Substitutions in a nanobody directed at a PAS domain-containing protein

A small alanine, surrounded by longer side chains on the face of a helix, lay at the centre of the site studied here. The target was a PAS domain-containing protein from Alphaproteobacteria, and the binder was a 126-residue nanobody.

Target sequence: MTHLDPTSFTCEKQRELYAYWLKVRGESSMPSRKDINPMDIPHLLSSIWMADVLHGDPVGFKARLFGTDLVRAFQLEATDRRLDEFSFTGGIIKRMTALVETRQPYFWKGPFPFETDDFKSYSTVSLPLSNDDKVVNIIICSVHFYS

Starting nanobody: AVQLQASGGGFVQPGGSLRLSCAASGFTFRIFDMGWFRQAPGKEREFVSAINSNGGSTYYADSVKGRFTISRDNSKNTVYLQMNSLRAEDTATYYCARRPPTPASLYGTGVGVDVWGQGTQVTVSS

Predicted complex (target, then binder):
Amino acid sequence: MTHLDPTSFTCEKQRELYAYWLKVRGESSMPSRKDINPMDIPHLLSSIWMADVLHGDPVGFKARLFGTDLVRAFQLEATDRRLDEFSFTGGIIKRMTALVETRQPYFWKGPFPFETDDFKSYSTVSLPLSNDDKVVNIIICSVHFYS
Amino acid sequence: AVQLQASGGGFVQPGGSLRLSCAASGFTFRIFDMGWFRQAPGKEREFVSAINSNGGSTYYADSVKGRFTISRDNSKNTVYLQMNSLRAEDTATYYCARRPPTPASLYGTGVGVDVWGQGTQVTVSS
């Protein structure tokens, strides 16, 4: 249904992940986690993170995979931690909650939440995964840090 | 850097044949759909042909069906266009295009193409 415009993404790695997600979902609206094979996309893994969706009221998120580019940029390792533990994640949680409700991928860009000399902005392509093509259980994201 | 390098154009007489090649680099070729578009001077770019990422499905503009054949070799990161029974109206610059996997109904629109090659000239003249 909804189609992202990959020419609006800020880097090639985001375009490749989006194309891969489209390829492996086939005729379904969302691929499952089992459809994602890291050996198909090894050069993208450092810029990727994944969140488990913790269904409840309100819905929550727990980082499952946190690529090394993200560890370096945020100066933290988020794997196995809930996103609501961190003060900077309110916008991230809001956008991911909308993704779970709509089952639609999104692209977003904005200012980086911490002061640093290396970059001022970041962007994300966030893509839903589902085991049953109905309920989103995982979100896979490609993140690009830039000035 | 992502590149699409088209080659194989040239001068040919009506009824002749040419084979275009498009060599891809800088990305994981086997993930993407590929296509050929063309543009004659003073005209808008138009769809010629498309092939899905694994080569299992091919699509053609009505004006080229039965005369042109698209193929790809994922081991060589290359897409091809075999052009037979060429006509003067096939004269154009031919562009290789990359697209994320796309429903066939959108191939003819150019929507979703995220990389264009520089093109190769085909001139059909007596």
């Amino acid at each position: 249904m909804t189609h992202l415009d990959p020419t609006s993404f800020t880097c090639e790695k985001q375009r490749e992940l989006y194309a891969y997600w489209l390829k492996v979902r086939g005729e379904s609206s969302m691929p499952s986690r089992k459809d994602i094979n890291p050996m198909d996309i090894p050069h993208l893994l450092s810029s990727i993170w994944m969140a488990d969706v913790l269904h409840g009221d309100p819905v929550g998120f727990k980082a499952r995979l946190f690529g090394t580019d993200l560890v370096r940029a945020f100066q933290l390792e988020a794997t196995d931690r809930r996103l609501d533990e961190f003060s900077f994640t309110g916008g991230i949680i809001k956008r991911m909650t909308a993704l779970v409700e709509t089952r639609q991928p999104y692209f977003w860009k904005g200012p980086f939440p911490f002061e640093t000399d290396d970059f001022k902005s970041y962007s994300t392509v966030s893509l839903p995964l589902s085991n049953d093509d109905k309920v989103v259980n995982i979100i896979i994201c490609s993140v690009h840090f830039y000035s | 850097a992502v590149q699409l390098q088209a080659s194989g154009g040239g001068f040919v007489q009506p009824g002749g044949s040419l084979r275009l090649s498009c060599a891809a680099s800088g990305f994981t070729f086997r993930i993407f759909d590929m296509g050929w578009f063309r543009q004659a001077p003073g005209k808008e770019r138009e769809f010629v042909s498309a092939i899905n990422s694994n080569g299992g499905s091919t699509y053609y503009a009505d004006s080229v069906k039965g005369r042109f054949t698209i193929s790809r070799d994922n081991s060589k990161n290359t897409v091809y266009l075999q052009m037979n029974s060429l006509r003067a109206e096939d004269t154009a610059t031919y562009y290789c295009a990359r697209r994320p996997p796309t429903p066939a109904s959108l191939y003819g629109t150019g929507v979703g193409v995220d990389v264009w090659g520089q093109g190769t000239q085909v001139t059909v003249s007596s």

All structures and outcomes came from prediction, and none was measured in an experiment. Numbering ran sequentially along each chain, without an antibody numbering scheme.

In the starting model, that alanine, target A19, was covered by binder I31 and F32 from CDR1 and P100 and P101 from CDR3. Around this patch, binder R98 and R30 formed salt bridges with target E12 and D40, respectively, and binder S53 in CDR2 hydrogen-bonded to target K23. Each mutant was made from, and compared with, the best design up to that point, called the parent sequence.

Mutant 1. P100→S in CDR3 was strongly disfavored by the calculation. The proline had rested against target P6, A19 and L22, whereas the serine mutant could not be placed reliably on the target. A small polar side chain probably suited this nonpolar patch poorly, and the loop may also have lost rigidity.

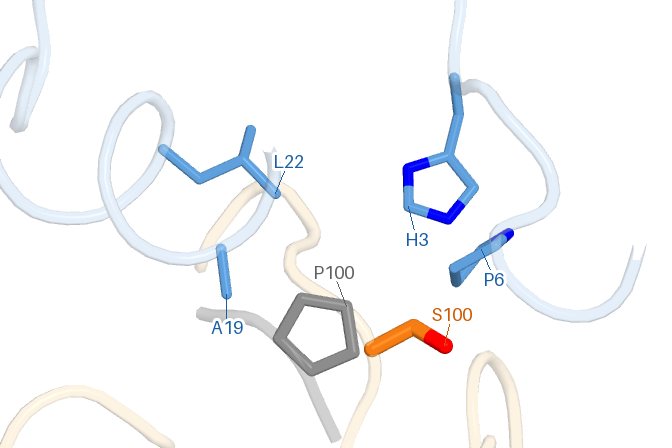
Binder P100→S beside target H3, P6, A19 and L22, with the old side chain in gray, the new one in orange and target residues in blue. These views use one predicted model apiece and draw its polar contacts as dashes; the text follows the consensus of the predictions, so the two can differ.

Mutant 2. S105→D in CDR3 underperformed by a wide margin in silico. The serine had made no consistent contact with the target, so lost contacts did not explain why the mutant lacked a dependable binding mode. The added charge may have disturbed the loop.

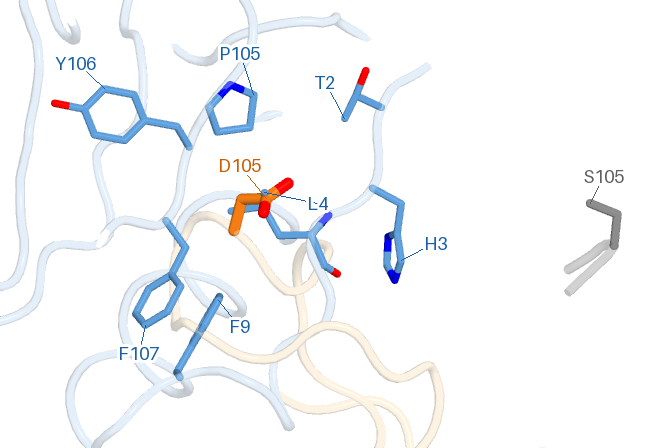
Binder S105→D, shown with target residues including H3, L4, F9 and Y106.

Mutant 3. With N52→D in CDR2, the modelled interaction became stronger. Neither residue touched the target steadily, but nearby binder N54 gained a hydrogen bond to target K23, and binder T28 exchanged its backbone hydrogen bond to target E16 for a side-chain one. The aspartate may have acted indirectly, by arranging CDR2 or making it more attractive to the lysine. The substitution was carried forward.

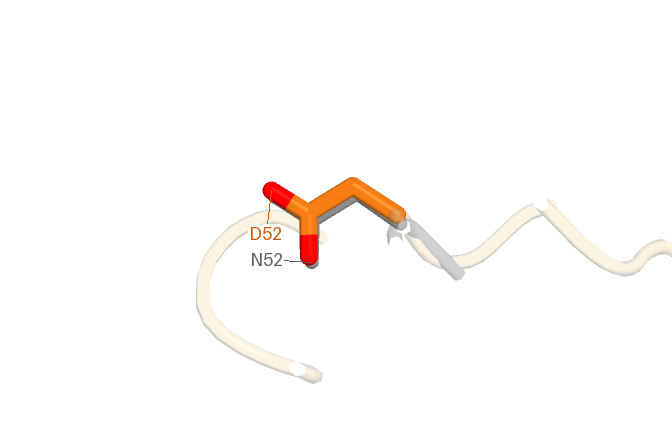
Binder N52→D, with no target residue near enough to be drawn.

Mutant 4. R98→Q in CDR3 was predicted to be very harmful. The arginine had formed a salt bridge with target E12, and without it no convincing complex emerged. Glutamine offered hydrogen-bonding groups but less reach and no charge, suggesting that polarity alone was insufficient opposite this glutamate.

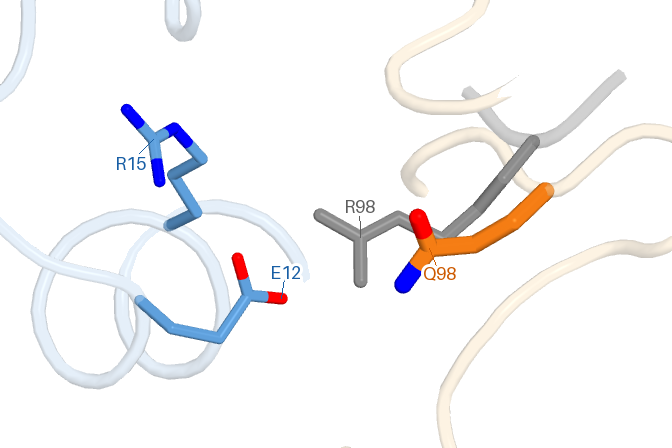
Binder R98→Q with target E12 and R15.

Mutant 5. Combining P101→A and D114→L in CDR3 made the modelled interaction much weaker. Binder P101 had lain against target A19, L22 and K23, and binder D114 against target P6, but the mutant's placement was uncertain. Either the loss of the proline ring or the exchange of an acid for a hydrophobic residue could have been responsible.

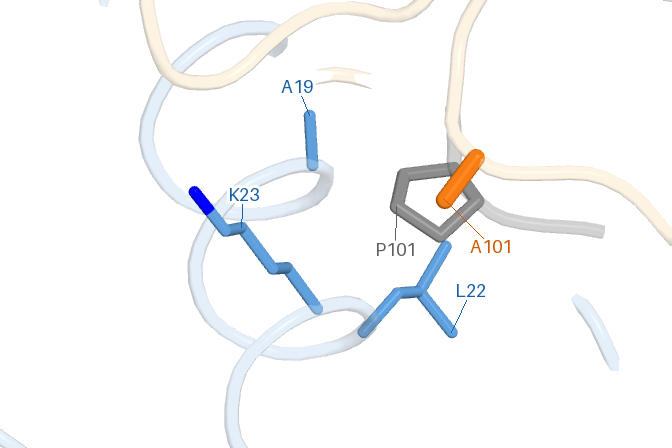
Binder P101→A with target A19, L22 and K23.

Mutant 6. R30→K in CDR1 was predicted to be harmless, with no clear benefit. Lysine kept the salt bridge to target D40 but lacked the arginine's hydrogen bond to that residue's backbone. The extra bond therefore appeared dispensable while a positive charge remained. The parent sequence kept R30.

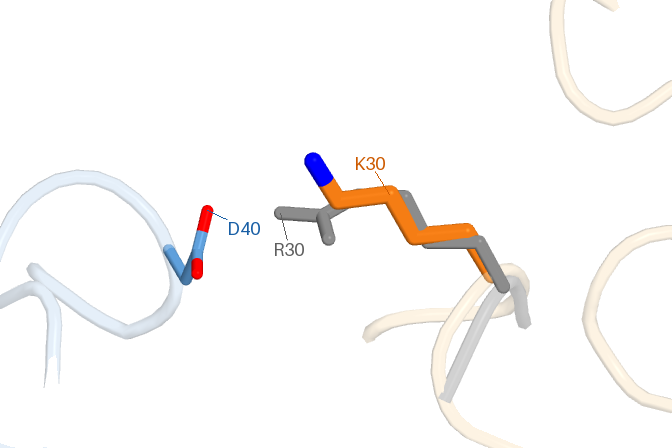
Binder R30→K next to target D40.

Mutant 7. The CDR3 pair P100→F and P101→R greatly underperformed in silico. Phenylalanine retained the contacts with target P6, A19 and L22 and added R15 and Y18, while arginine kept target L22 but lost A19 and K23. Hydrogen bonds from binder S53 and N54 to target K23 also disappeared, as did the contact of binder D114 with target P6, although binder I31 gained one with target E16. A bulky cation near the lysine was a plausible cause, but this mutant alone could not separate the two substitutions.

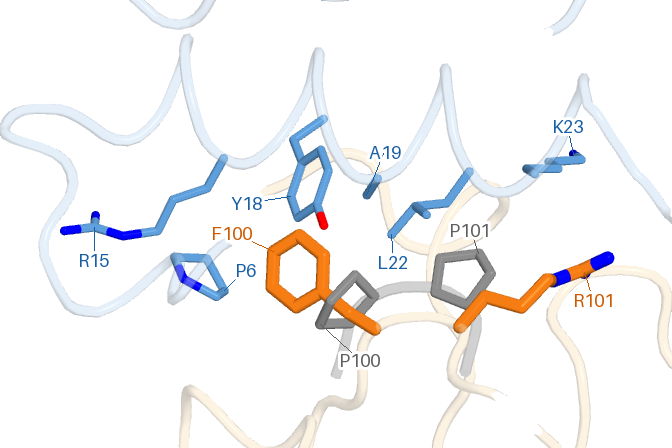
Binder P100→F and P101→R with target P6, R15, Y18, A19, L22 and K23.

Mutant 8. The calculation heavily disfavored L106→G in CDR3. Neither residue made a lasting contact with the target, yet the nanobody adopted a different binding arrangement. Direct contacts did not account for this, though the flexibility of glycine may have altered the loop's shape.

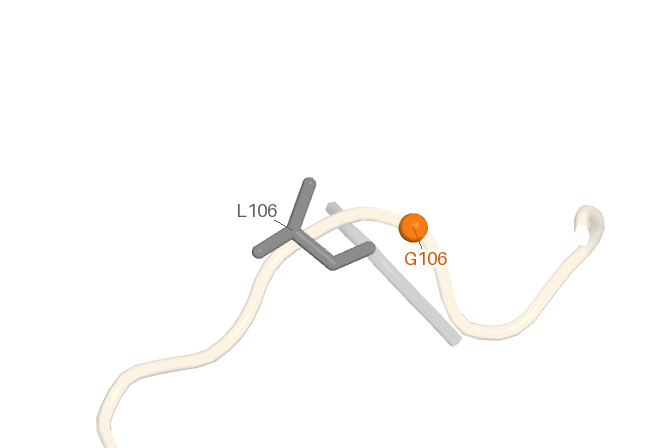
Binder L106→G, with no target residue within drawing distance.

Mutant 9. F32→Y in CDR1 left the modelled interaction essentially unchanged. Tyrosine preserved the packing against target E16 and A19 and added a hydrogen bond to the backbone of target R15. Elsewhere, binder I31 gained contact with target K23, binder P100 lost target P6, and binder T28 reverted to a backbone hydrogen bond with target E16. Either aromatic ring seemed adequate, and F32 was retained.

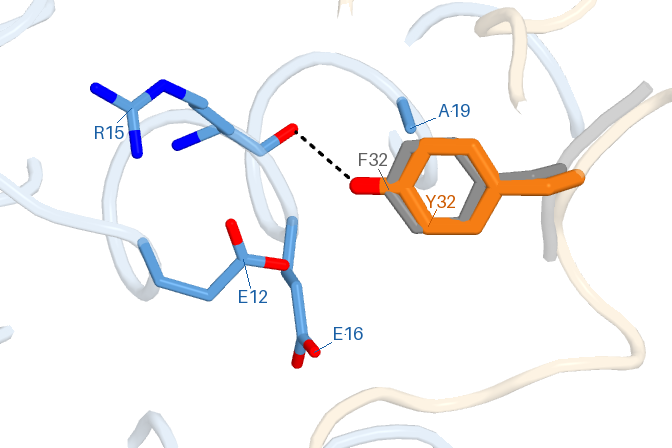
Binder F32→Y among target E12, R15, E16 and A19.

Mutant 10. I31→L in CDR1 outperformed the parent sequence in silico. Isoleucine had contacted target A19 and Y20, whereas leucine contacted target E16 and Y20, and binder T28 added a backbone hydrogen bond to the same glutamate. Moving the branch point away from the backbone may have let CDR1 sit better against the helix with no change in side-chain size. L31 joined D52 in the parent sequence.

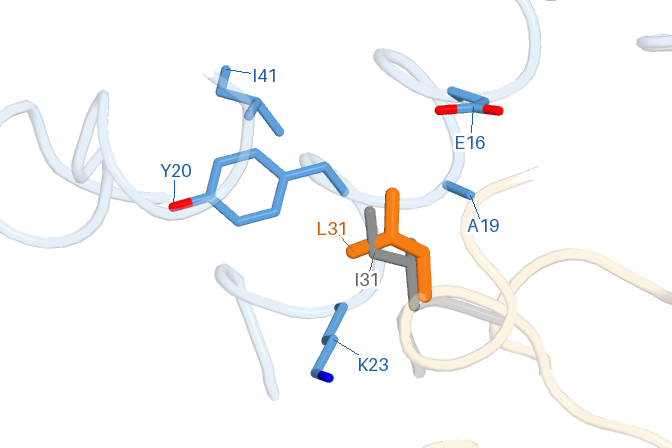
Binder I31→L with target E16, A19, Y20, K23 and I41.

Mutant 11. P100→S, now in the background of L31 and D52, was again predicted to be very harmful. The proline's packing on target P6, A19 and L22 gave way to a complex with no well-defined geometry. The gains in the other loops evidently could not compensate for serine at this position.

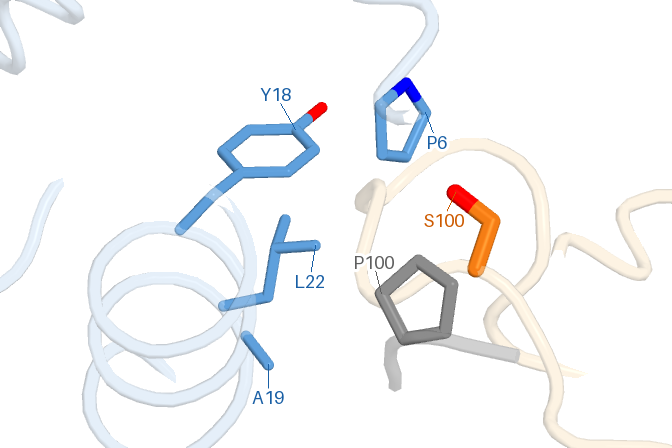
Binder P100→S with target P6, Y18, A19 and L22.

Mutant 12. P100→F alone was favored by the calculation. The larger ring kept the contacts with target P6, A19 and L22 and extended to R15 and Y18, while binder T28 gained contact with target H43. Fuller coverage of the nonpolar patch probably mattered more than proline's rigidity. The result also implicated R101 in mutant 7, although that mutant had lacked L31. F100 was carried forward.

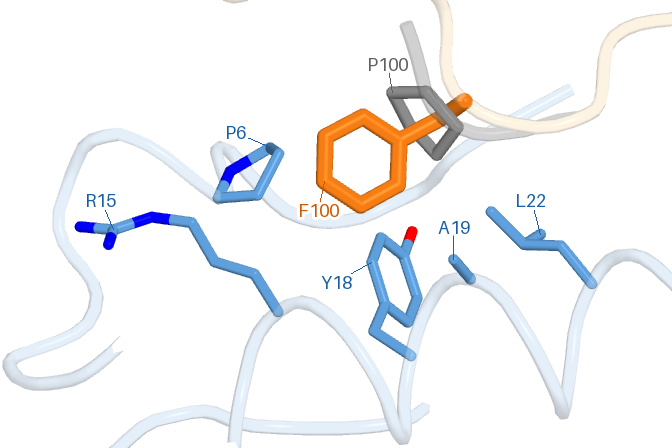
Binder P100→F with target P6, R15, Y18, A19 and L22.

Mutant 13. F100→Y together with P101→L weakened the modelled interaction sharply. The two original rings had jointly covered target P6, R15, Y18, A19, L22 and K23, and the mutant yielded no trustworthy arrangement. The tyrosine hydroxyl may have been hard to bury, or leucine may have failed to reproduce proline's shape, but neither was tested alone.

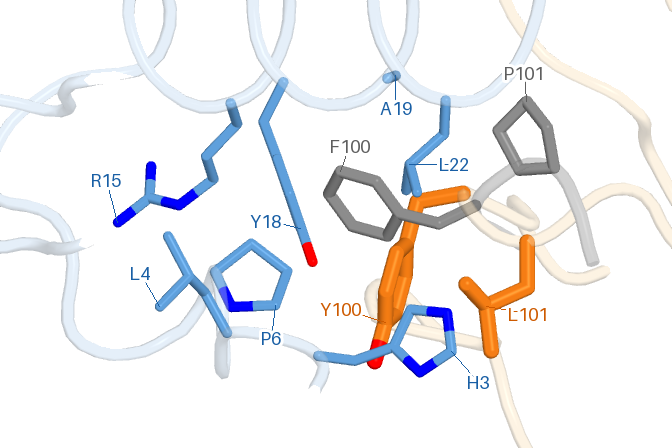
Binder F100→Y and P101→L with target residues including P6, R15, Y18, A19 and L22.

Mutant 14. T102→G and L106→R in CDR3 were jointly predicted to be helpful. Neither position held a steady target contact before or after, so the contacts left the gain unexplained, and neither substitution could be credited individually. The result did suggest that mutant 8 had not simply reflected a need for a hydrophobic residue at binder position 106. Both substitutions were kept.

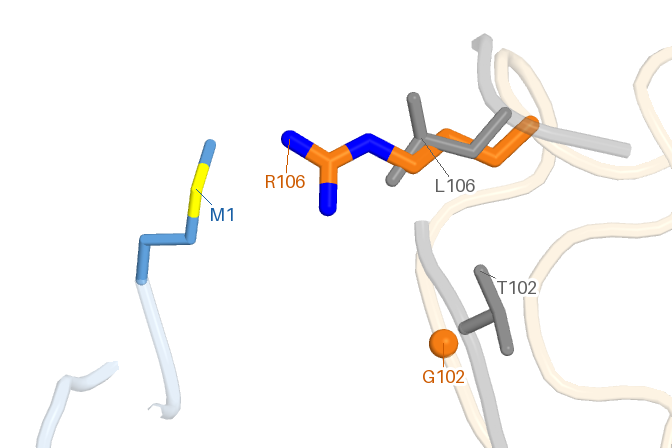
Binder T102→G and L106→R, shown with target M1.

Mutant 15. R98→L underperformed severely in silico. The salt bridge to target E12 was removed, and the nanobody had no reliable position on the target. Since both a polar and a nonpolar neutral replacement had fared badly, the charge pair was the likeliest requirement.

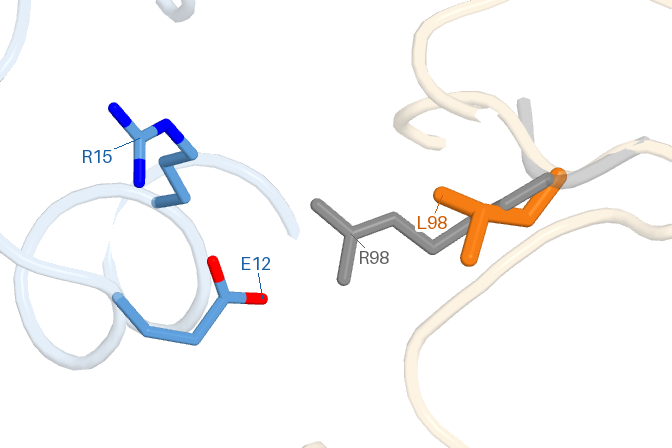
Binder R98→L with target E12 and R15.

Mutant 16. F27→D in CDR1 with F100→G in CDR3 was strongly disfavored by the calculation. Binder F27 had only grazed target E12 and E16, while binder F100 had covered the patch around target A19, and the mutant gave no credible complex. Glycine removed the ring, and aspartate may have been repelled by the glutamates or disrupted CDR1, but their contributions could not be separated.

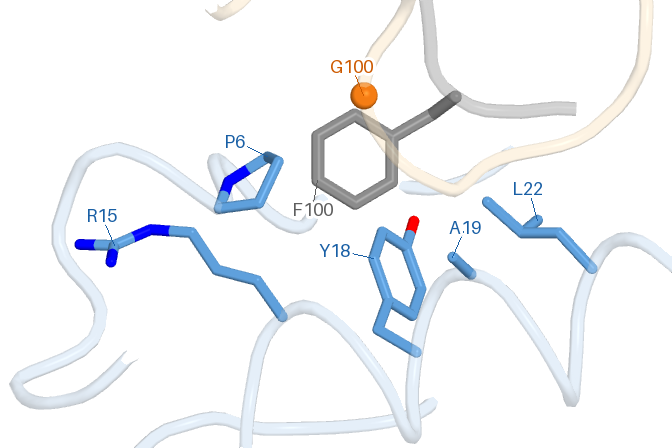
Binder F100→G with target P6, R15, Y18, A19 and L22.

The best design overall was mutant 14, which carried I31→L, N52→D, P100→F, T102→G and L106→R. It far outperformed the starting nanobody in silico, and its interface was predicted with confidence.

Final sequence: AVQLQASGGGFVQPGGSLRLSCAASGFTFRLFDMGWFRQAPGKEREFVSAIDSNGGSTYYADSVKGRFTISRDNSKNTVYLQMNSLRAEDTATYYCARRFPGPASRYGTGVGVDVWGQGTQVTVSS

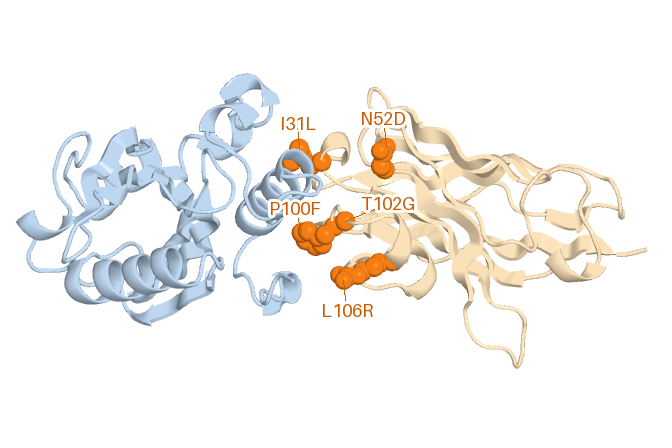
The whole final complex, with the target in pale blue, the binder in pale orange and side chains that differ from the start as orange spheres.

Taken together, the predictions favored close nonpolar packing around target A19. Phenylalanine was the best residue tried at binder position 100, where it also reached target P6, R15, Y18 and L22, with binder P101 continuing the surface to target K23. In CDR1, leucine was preferred to isoleucine at position 31, against target E16 and Y20, and either phenylalanine or tyrosine served at position 32.

Around this core, the predictions favored complementary polar groups, most clearly arginine at binder position 98 opposite target E12. Binder position 30 accepted arginine or lysine, although in the final model R30 made only backbone-mediated hydrogen bonds, to target K23 and D40. Binder T28 and N54 hydrogen-bonded to target E16 and K23, respectively, and binder D52 and the G102 and R106 pair were favored without steady contacts of their own.

The binder substitutions that the calculations argued against were serine at position 100, neutral residues at 98, aspartate at 105 and glycine at 106, the last two despite lying outside the contact surface. Every mutant that replaced P101 was also strongly disfavored, though always alongside a second substitution, so proline remained the prudent choice there.